Engineer: The site on our target, the cellobiose-specific IIA component of a Bacillota PTS system, mixes greasy and charged side chains on a largely helical surface. How does a 76-residue minibinder cover one kind while accommodating the other?

The target is: MEEMELICFQIISSVGEAKSCYVKAMEAARNRNFELAEKLISQGDDLCLEGHKIHGKLIQKEASGERVDMNLLLVHSEDQLVGAEIVKIMVLEILQVYQQLDDK

The starting binder is: SPLTHLEYVLAIVAASRARYAGKSARRRVLRYVRDFLRRADGEDIEGDEMKRLLKQDVRLALRALEADDAADDDDQ

Here is the predicted structure of the unmutated complex.
Amino acid sequence: MEEMELICFQIISSVGEAKSCYVKAMEAARNRNFELAEKLISQGDDLCLEGHKIHGKLIQKEASGERVDMNLLLVHSEDQLVGAEIVKIMVLEILQVYQQLDDK
Amino acid sequence: SPLTHLEYVLAIVAASRARYAGKSARRRVLRYVRDFLRRADGEDIEGDEMKRLLKQDVRLALRALEADDAADDDDQ
């Protein structure tokens, strides 16, 4: 497996798991388990941080004067990084709604 | 209001992918990323590990993009 492909798979896997954690947090909050929801958000955050650290290695490589091989897999991995941040934003808003409904 | 992690990530990707764009698009992205860093420099991010990581990556990506832009001007 090419080094670039391995890096891209690692990013996709890490932030894919982060998105799964965020979705599960929303489900937990829907079921009024807000403690579990907060734990799942924190777990997703750790996985996002991991994915961004891996991606940062490519940024450092480009900054050193190397060009990375831009291909659809790299573009996809970057789309997944962005997507995880968007999912987190939406899930955090939904958690607020469930909290407000529960407080009624 | 504070910059989001998403805004940092978008700046990184914009700067990185603009290296493959035409000169006009690259220069627009240079202006955008420079403006972003000016705003980011005004924030205290020492307590946010993610923002510290992402800000360093924005700077690195900008440096690479600036180097490409300077090389193109030298070819005139």
């Amino acid at each position: 497996m090419e080094e670039m492909e391995l890096i891209c798979f690692q990013i996709i896997s890490s932030v894919g798991e982060a998105k799964s954690c965020y979705v599960k947090a929303m489900e937990a909050a829907r079921n009024r388990n807000f403690e579990l929801a907060e734990k799942l958000i924190s777990q997703g955050d750790d996985l996002c941080l991991e994915g961004h650290k891996i991606h940062g290695k490519l940024i450092q490589k480009e900054a050193s004067g190397e060009r990375v091989d831009m291909n659809l897999l790299l573009v996809h991995s970057e789309d997944q990084l962005v997507g995880a941040e968007i999912v987190k934003i939406m899930v955090l808003e939904i958690l607020q709604v469930y909290q407000q409904l529960d407080d009624k | 209001s504070p910059l989001t992690h998403l805004e940092y990530v978008l700046a990184i990707v914009a700067a990185s992918r603009a290296r493959y764009a035409g000169k006009s698009a690259r220069r627009r992205v240079l202006r955008y990323v420079r403006d972003f860093l000016r705003r980011a420099d005004g924030e205290d991010i020492e307590g946010d590990e993610m923002k510290r990581l992402l800000k360093q990556d924005v700077r690195l990506a900008l440096r690479a993009l600036e180097a490409d832009d300077a090389a193109d001007d030298d070819d005139q």

Analyst: We can judge each step against the parent sequence, meaning the best design so far. All structures and binding outcomes here are computed estimates, and none has been measured.

Engineer: Binder E49, in helix 3, touches target L49 and forms a salt bridge with K53. Is E49T worth synthesizing for tighter binding?

Analyst: Probably not; predicted binding looks unchanged, so the parent sequence stays. Threonine keeps the contact with target L49 and loses the bridge, which suggests that bridge contributes little.

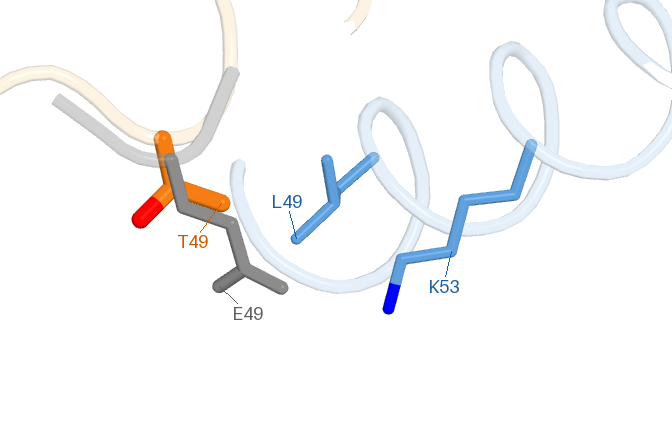
E49T beside target L49 and K53, with the old side chain gray, the new one orange and target residues blue. In every panel, a dashed line is a polar contact in that particular model; the discussion ignores those that don't recur across predictions.

Engineer: Binder L54, in helix 3, rests against target H52. Suppose L54M is introduced. What happens to binding?

Analyst: Little change is predicted, and leucine stays. Methionine, similarly hydrophobic, meets the same histidine, though binder L53 loses touch with it.

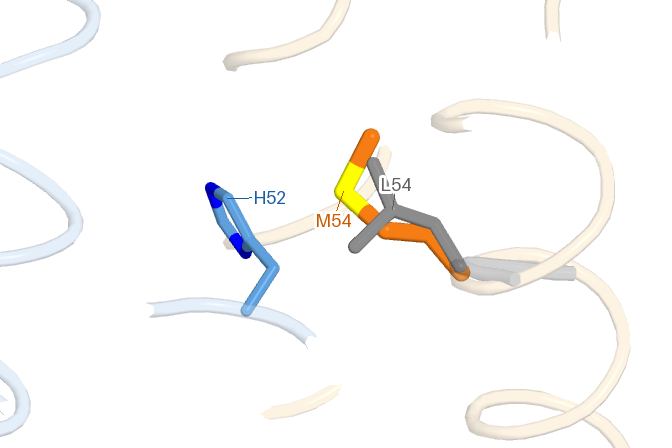
L54M beside target H52.

Engineer: Consider L30I in helix 2 with V58A in helix 3. Neither original residue steadily touches the target. Does the pair raise, lower or preserve binding?

Analyst: It raises predicted binding, and both replacements enter the parent sequence. Neither makes steady contact, but binder S16 gains a hydrogen bond to target E78, and binder R17 settles against target V75. The binder's helices may pack differently, though neither replacement can be credited alone.

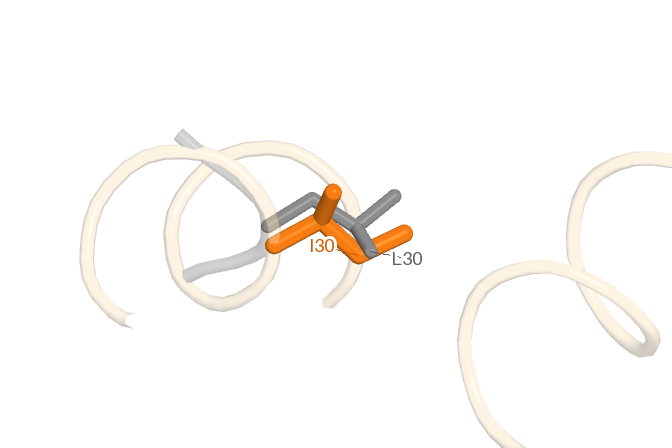
L30I, with no target residue close enough to draw.

Engineer: In helix 1, binder L6 touches target E85, I86 and I89, while binder V9 touches target H52, V82 and E85. Does L6F with V9L reduce binding?

Analyst: Yes, predicted binding falls sharply, and the pair is dropped. Phenylalanine reaches only target V82, the new leucine meets target H52, L81 and V82, and binder L10 loses its contact. Extra bulk may unseat the helix, but either replacement could be responsible.

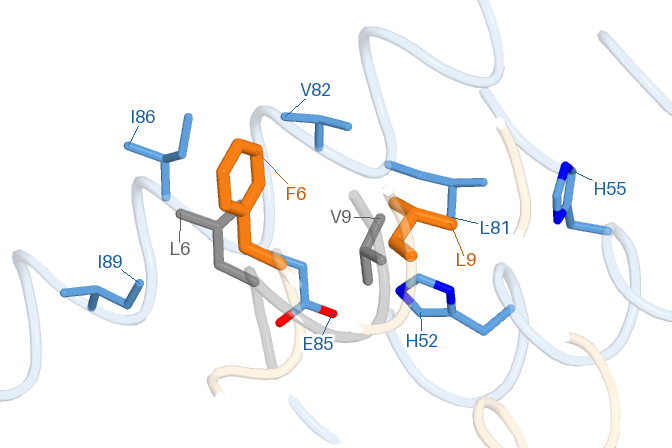
L6F and V9L among target H52, L81, V82, E85, I86 and I89.

Engineer: Binder D68, in helix 3, forms a salt bridge with target R67. What is the impact of D68Q on binding strength?

Analyst: Computed strength is essentially unaffected, so aspartate stays. Glutamine makes no steady contact, while binder Y20 gains a hydrogen bond to the backbone of target M70, and binder R19 no longer sits near the like charge of target R67. These shifts may offset the lost bridge.

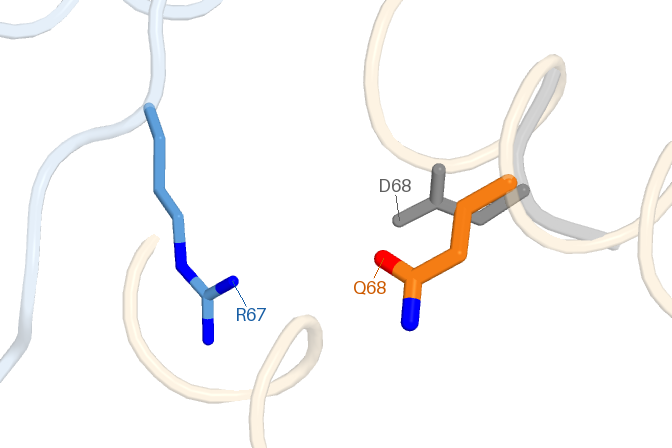
D68Q beside target R67.

Engineer: Binder R28, in helix 2, has no lasting target contact. Is R28F worth making?

Analyst: No, it is predicted to bind far worse, so arginine stays. Phenylalanine has no lasting contact either, so the contacts do not explain the loss.

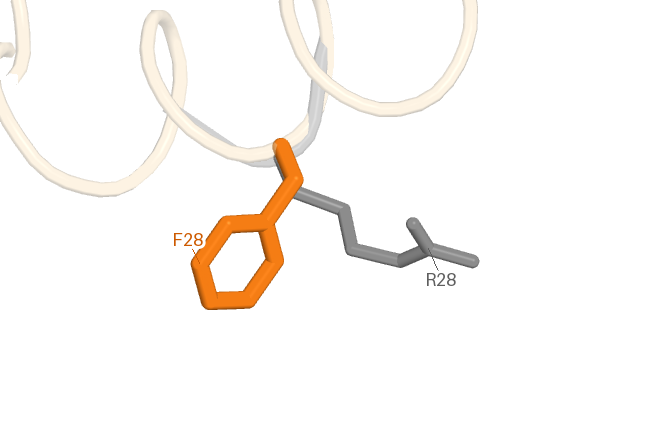
R28F, with no target residue close enough to draw.

Engineer: Suppose L6W replaces the binder leucine lying against target E85, I86 and I89. What happens?

Analyst: Binding is expected to weaken greatly, and leucine stays. Tryptophan only grazes target V82, E85 and I89, and binder V9 and L10 both lose contacts. As with phenylalanine, an aromatic ring seems to fit this patch poorly.

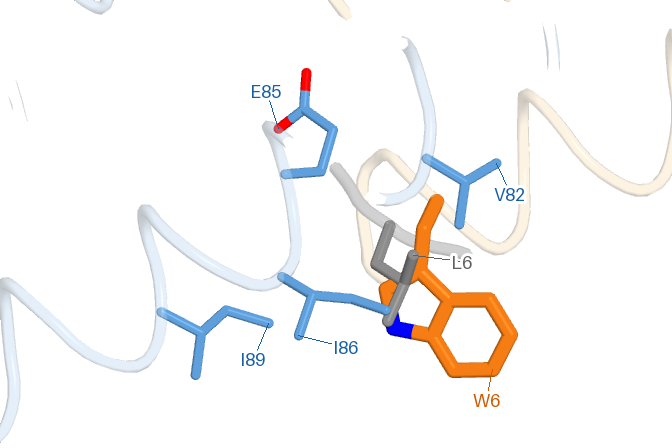
L6W near target V82, E85, I86 and I89.

Engineer: Consider V9M, where the binder's valine meets target H52, V82 and E85. Which way does binding go?

Analyst: Far lower in the prediction, so valine stays. Methionine touches target H52, H55 and L81, giving up V82 and E85. Both longer side chains tried here reach target L81, suggesting that compact valine seats the helix better.

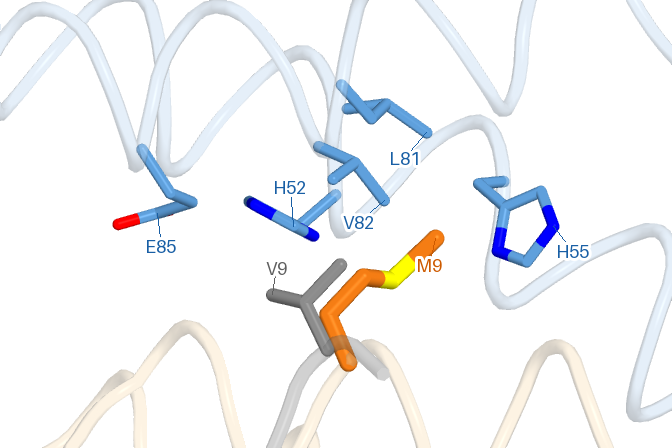
V9M among target H52, H55, L81, V82 and E85.

Engineer: Binder E49 still touches target L49 and pairs with K53. Does E49I reduce binding?

Analyst: Yes, modelled binding drops steeply, and glutamate stays. Isoleucine keeps target L49 and loses the bridge, but so does the tolerated threonine, so those contacts cannot explain it. Binder R17 also slips off target V75. Perhaps position 49 needs some polarity.

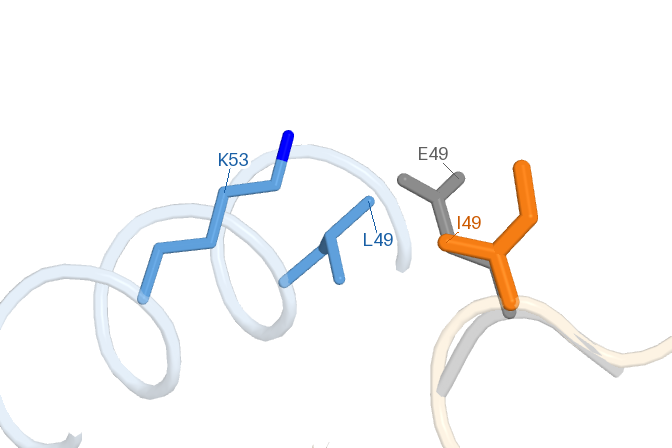
E49I beside target L49 and K53.

Engineer: Binder S16, in helix 1, hydrogen-bonds to target E78. How does S16R affect binding strength?

Analyst: Predicted strength increases, and S16R joins the parent sequence. Arginine forms salt bridges with target E62 and E78 while lying against L58, I59, M70 and L74. It probably suits this mixed pocket because its long carbon chain covers hydrophobic surface while its positive tip reaches the acids.

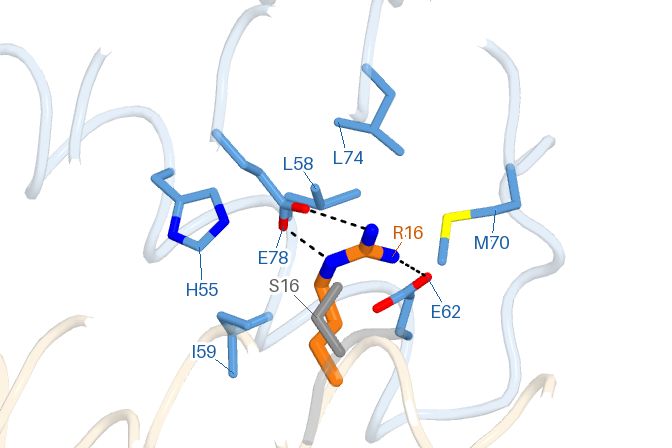
S16R among target L58, I59, E62, M70, L74 and E78.

Engineer: Binder R17, in helix 1, touches target M70, hydrogen-bonds to the V75 backbone and bridges to E78 and D79. Binder L53, in helix 3, touches target H52 and K53. Is R17E with L53M worth synthesizing?

Analyst: No, it is predicted to bind far worse, and neither is kept. No reliable bound arrangement emerges, so new contacts are unknown. Glutamate may be repelled by the target's acids, but its effect cannot be separated from that of L53M.

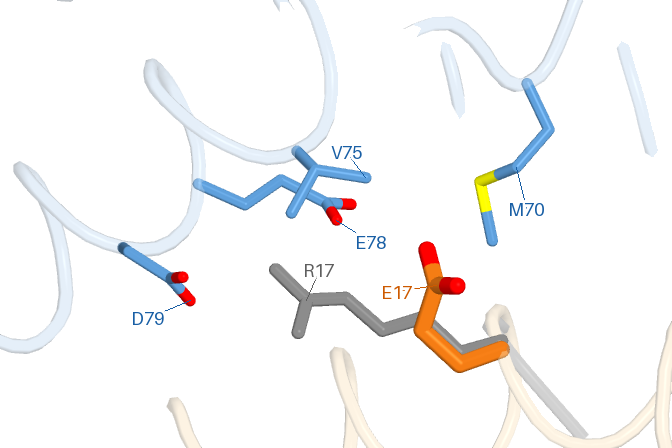
R17E laid onto the parent sequence's pose, near target M70, V75, E78 and D79.

Engineer: Suppose R17D alone replaces that arginine, which pairs with target E78 and D79. What happens?

Analyst: Predicted binding weakens greatly, so arginine stays. Aspartate loses the bridges and puts a negative charge near target E78, making repulsion a likely cause. Binder R16 also loses contact with target M70 and L74.

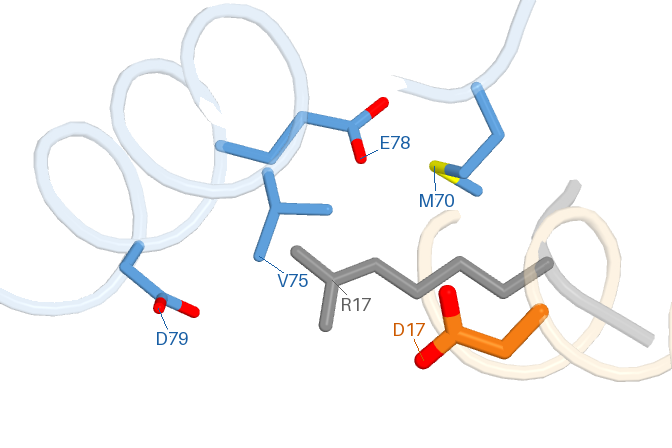
R17D near target M70, V75, E78 and D79.

Engineer: Consider R16L, where the binder's arginine spans target E62, E78 and their hydrophobic neighbors. Does it raise, lower or preserve binding?

Analyst: It lowers computed binding and is not kept. Leucine touches only target I59. Lacking arginine's reach and charge, it apparently uses little of the pocket.

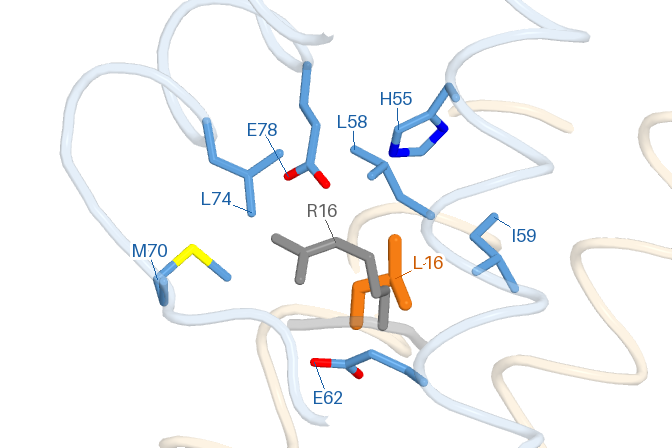
R16L among target L58, I59, E62, M70, L74 and E78.

Engineer: Back at binder R17, with its bonds to target V75, E78 and D79, does R17W reduce binding?

Analyst: Yes, predicted binding falls, though less than with aspartate, and arginine stays. Tryptophan lies against target M70, V75 and E78 and hydrogen-bonds to E78. That probably compensates only partly for the missing salt bridges.

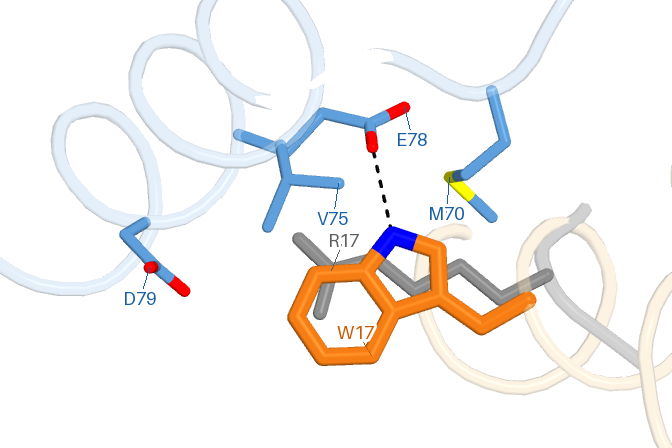
R17W near target M70, V75, E78 and D79.

Engineer: Binder M50, in helix 3, covers target C48, L49 and H52. What is the impact of M50A together with R17E, at the arginine bridging to target E78 and D79?

Analyst: Expected binding strength decreases sharply, and both are dropped. The binder cannot be placed with confidence. Charge repulsion again fits, and alanine may sacrifice packing, but this step isolates neither effect.

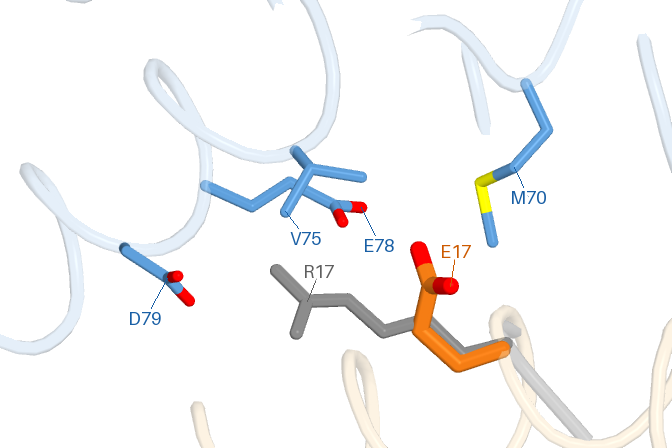
R17E, from the variant with M50A, laid onto the parent sequence's pose near target M70, V75, E78 and D79.

Engineer: Binder A64, in helix 3, touches target A63. Is A64L worth synthesizing?

Analyst: Probably not; modelled binding is about the same, so alanine stays. Leucine adds contact with target E62, but binder I12, V13 and R16 each lose some packing, which may cancel the gain.

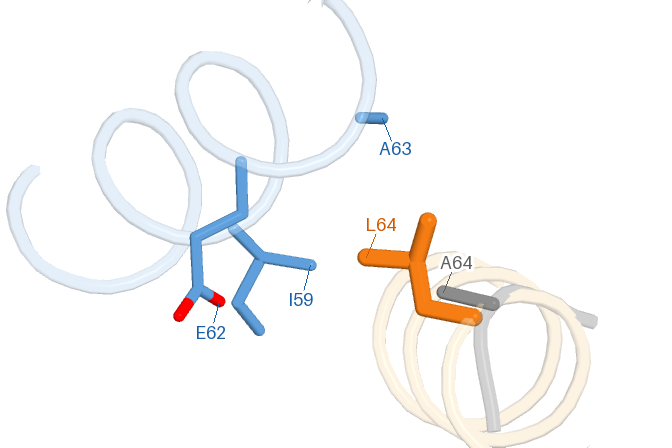
A64L near target I59, E62 and A63.

Engineer: Which design comes out best overall?

Analyst: The one carrying L30I, V58A and S16R. It has a confidently modelled interface and is predicted to bind far better than the start.

Its sequence is: SPLTHLEYVLAIVAARRARYAGKSARRRVIRYVRDFLRRADGEDIEGDEMKRLLKQDARLALRALEADDAADDDDQ

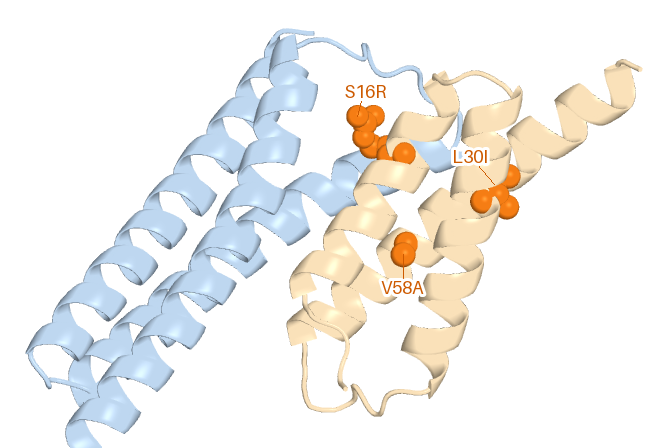
The final complex, with the target pale blue, the binder pale orange and the side chains from L30I, V58A and S16R as orange spheres.

Engineer: So what does this target want from a binder?

Analyst: The predictions favor long, positive side chains at binder positions 16 and 17, where arginines pair with target E62, E78 and D79 and cover nearby hydrophobic surface. Earlier in helix 1, they favor modest aliphatic residues: leucine at 6 against target I86 and I89, and valine at 9 against target H52 and V82.

In helix 3, binder M50, L53 and L54 supply hydrophobic packing around target H52, while the salt bridges from binder positions 49 and 68 look dispensable. Away from the interface, the predictions favor keeping binder I30 and A58 together, along with R28. They argue against acids or tryptophan at 17, leucine at 16, aromatic rings at 6, longer chains at 9, isoleucine at 49 and phenylalanine at 28.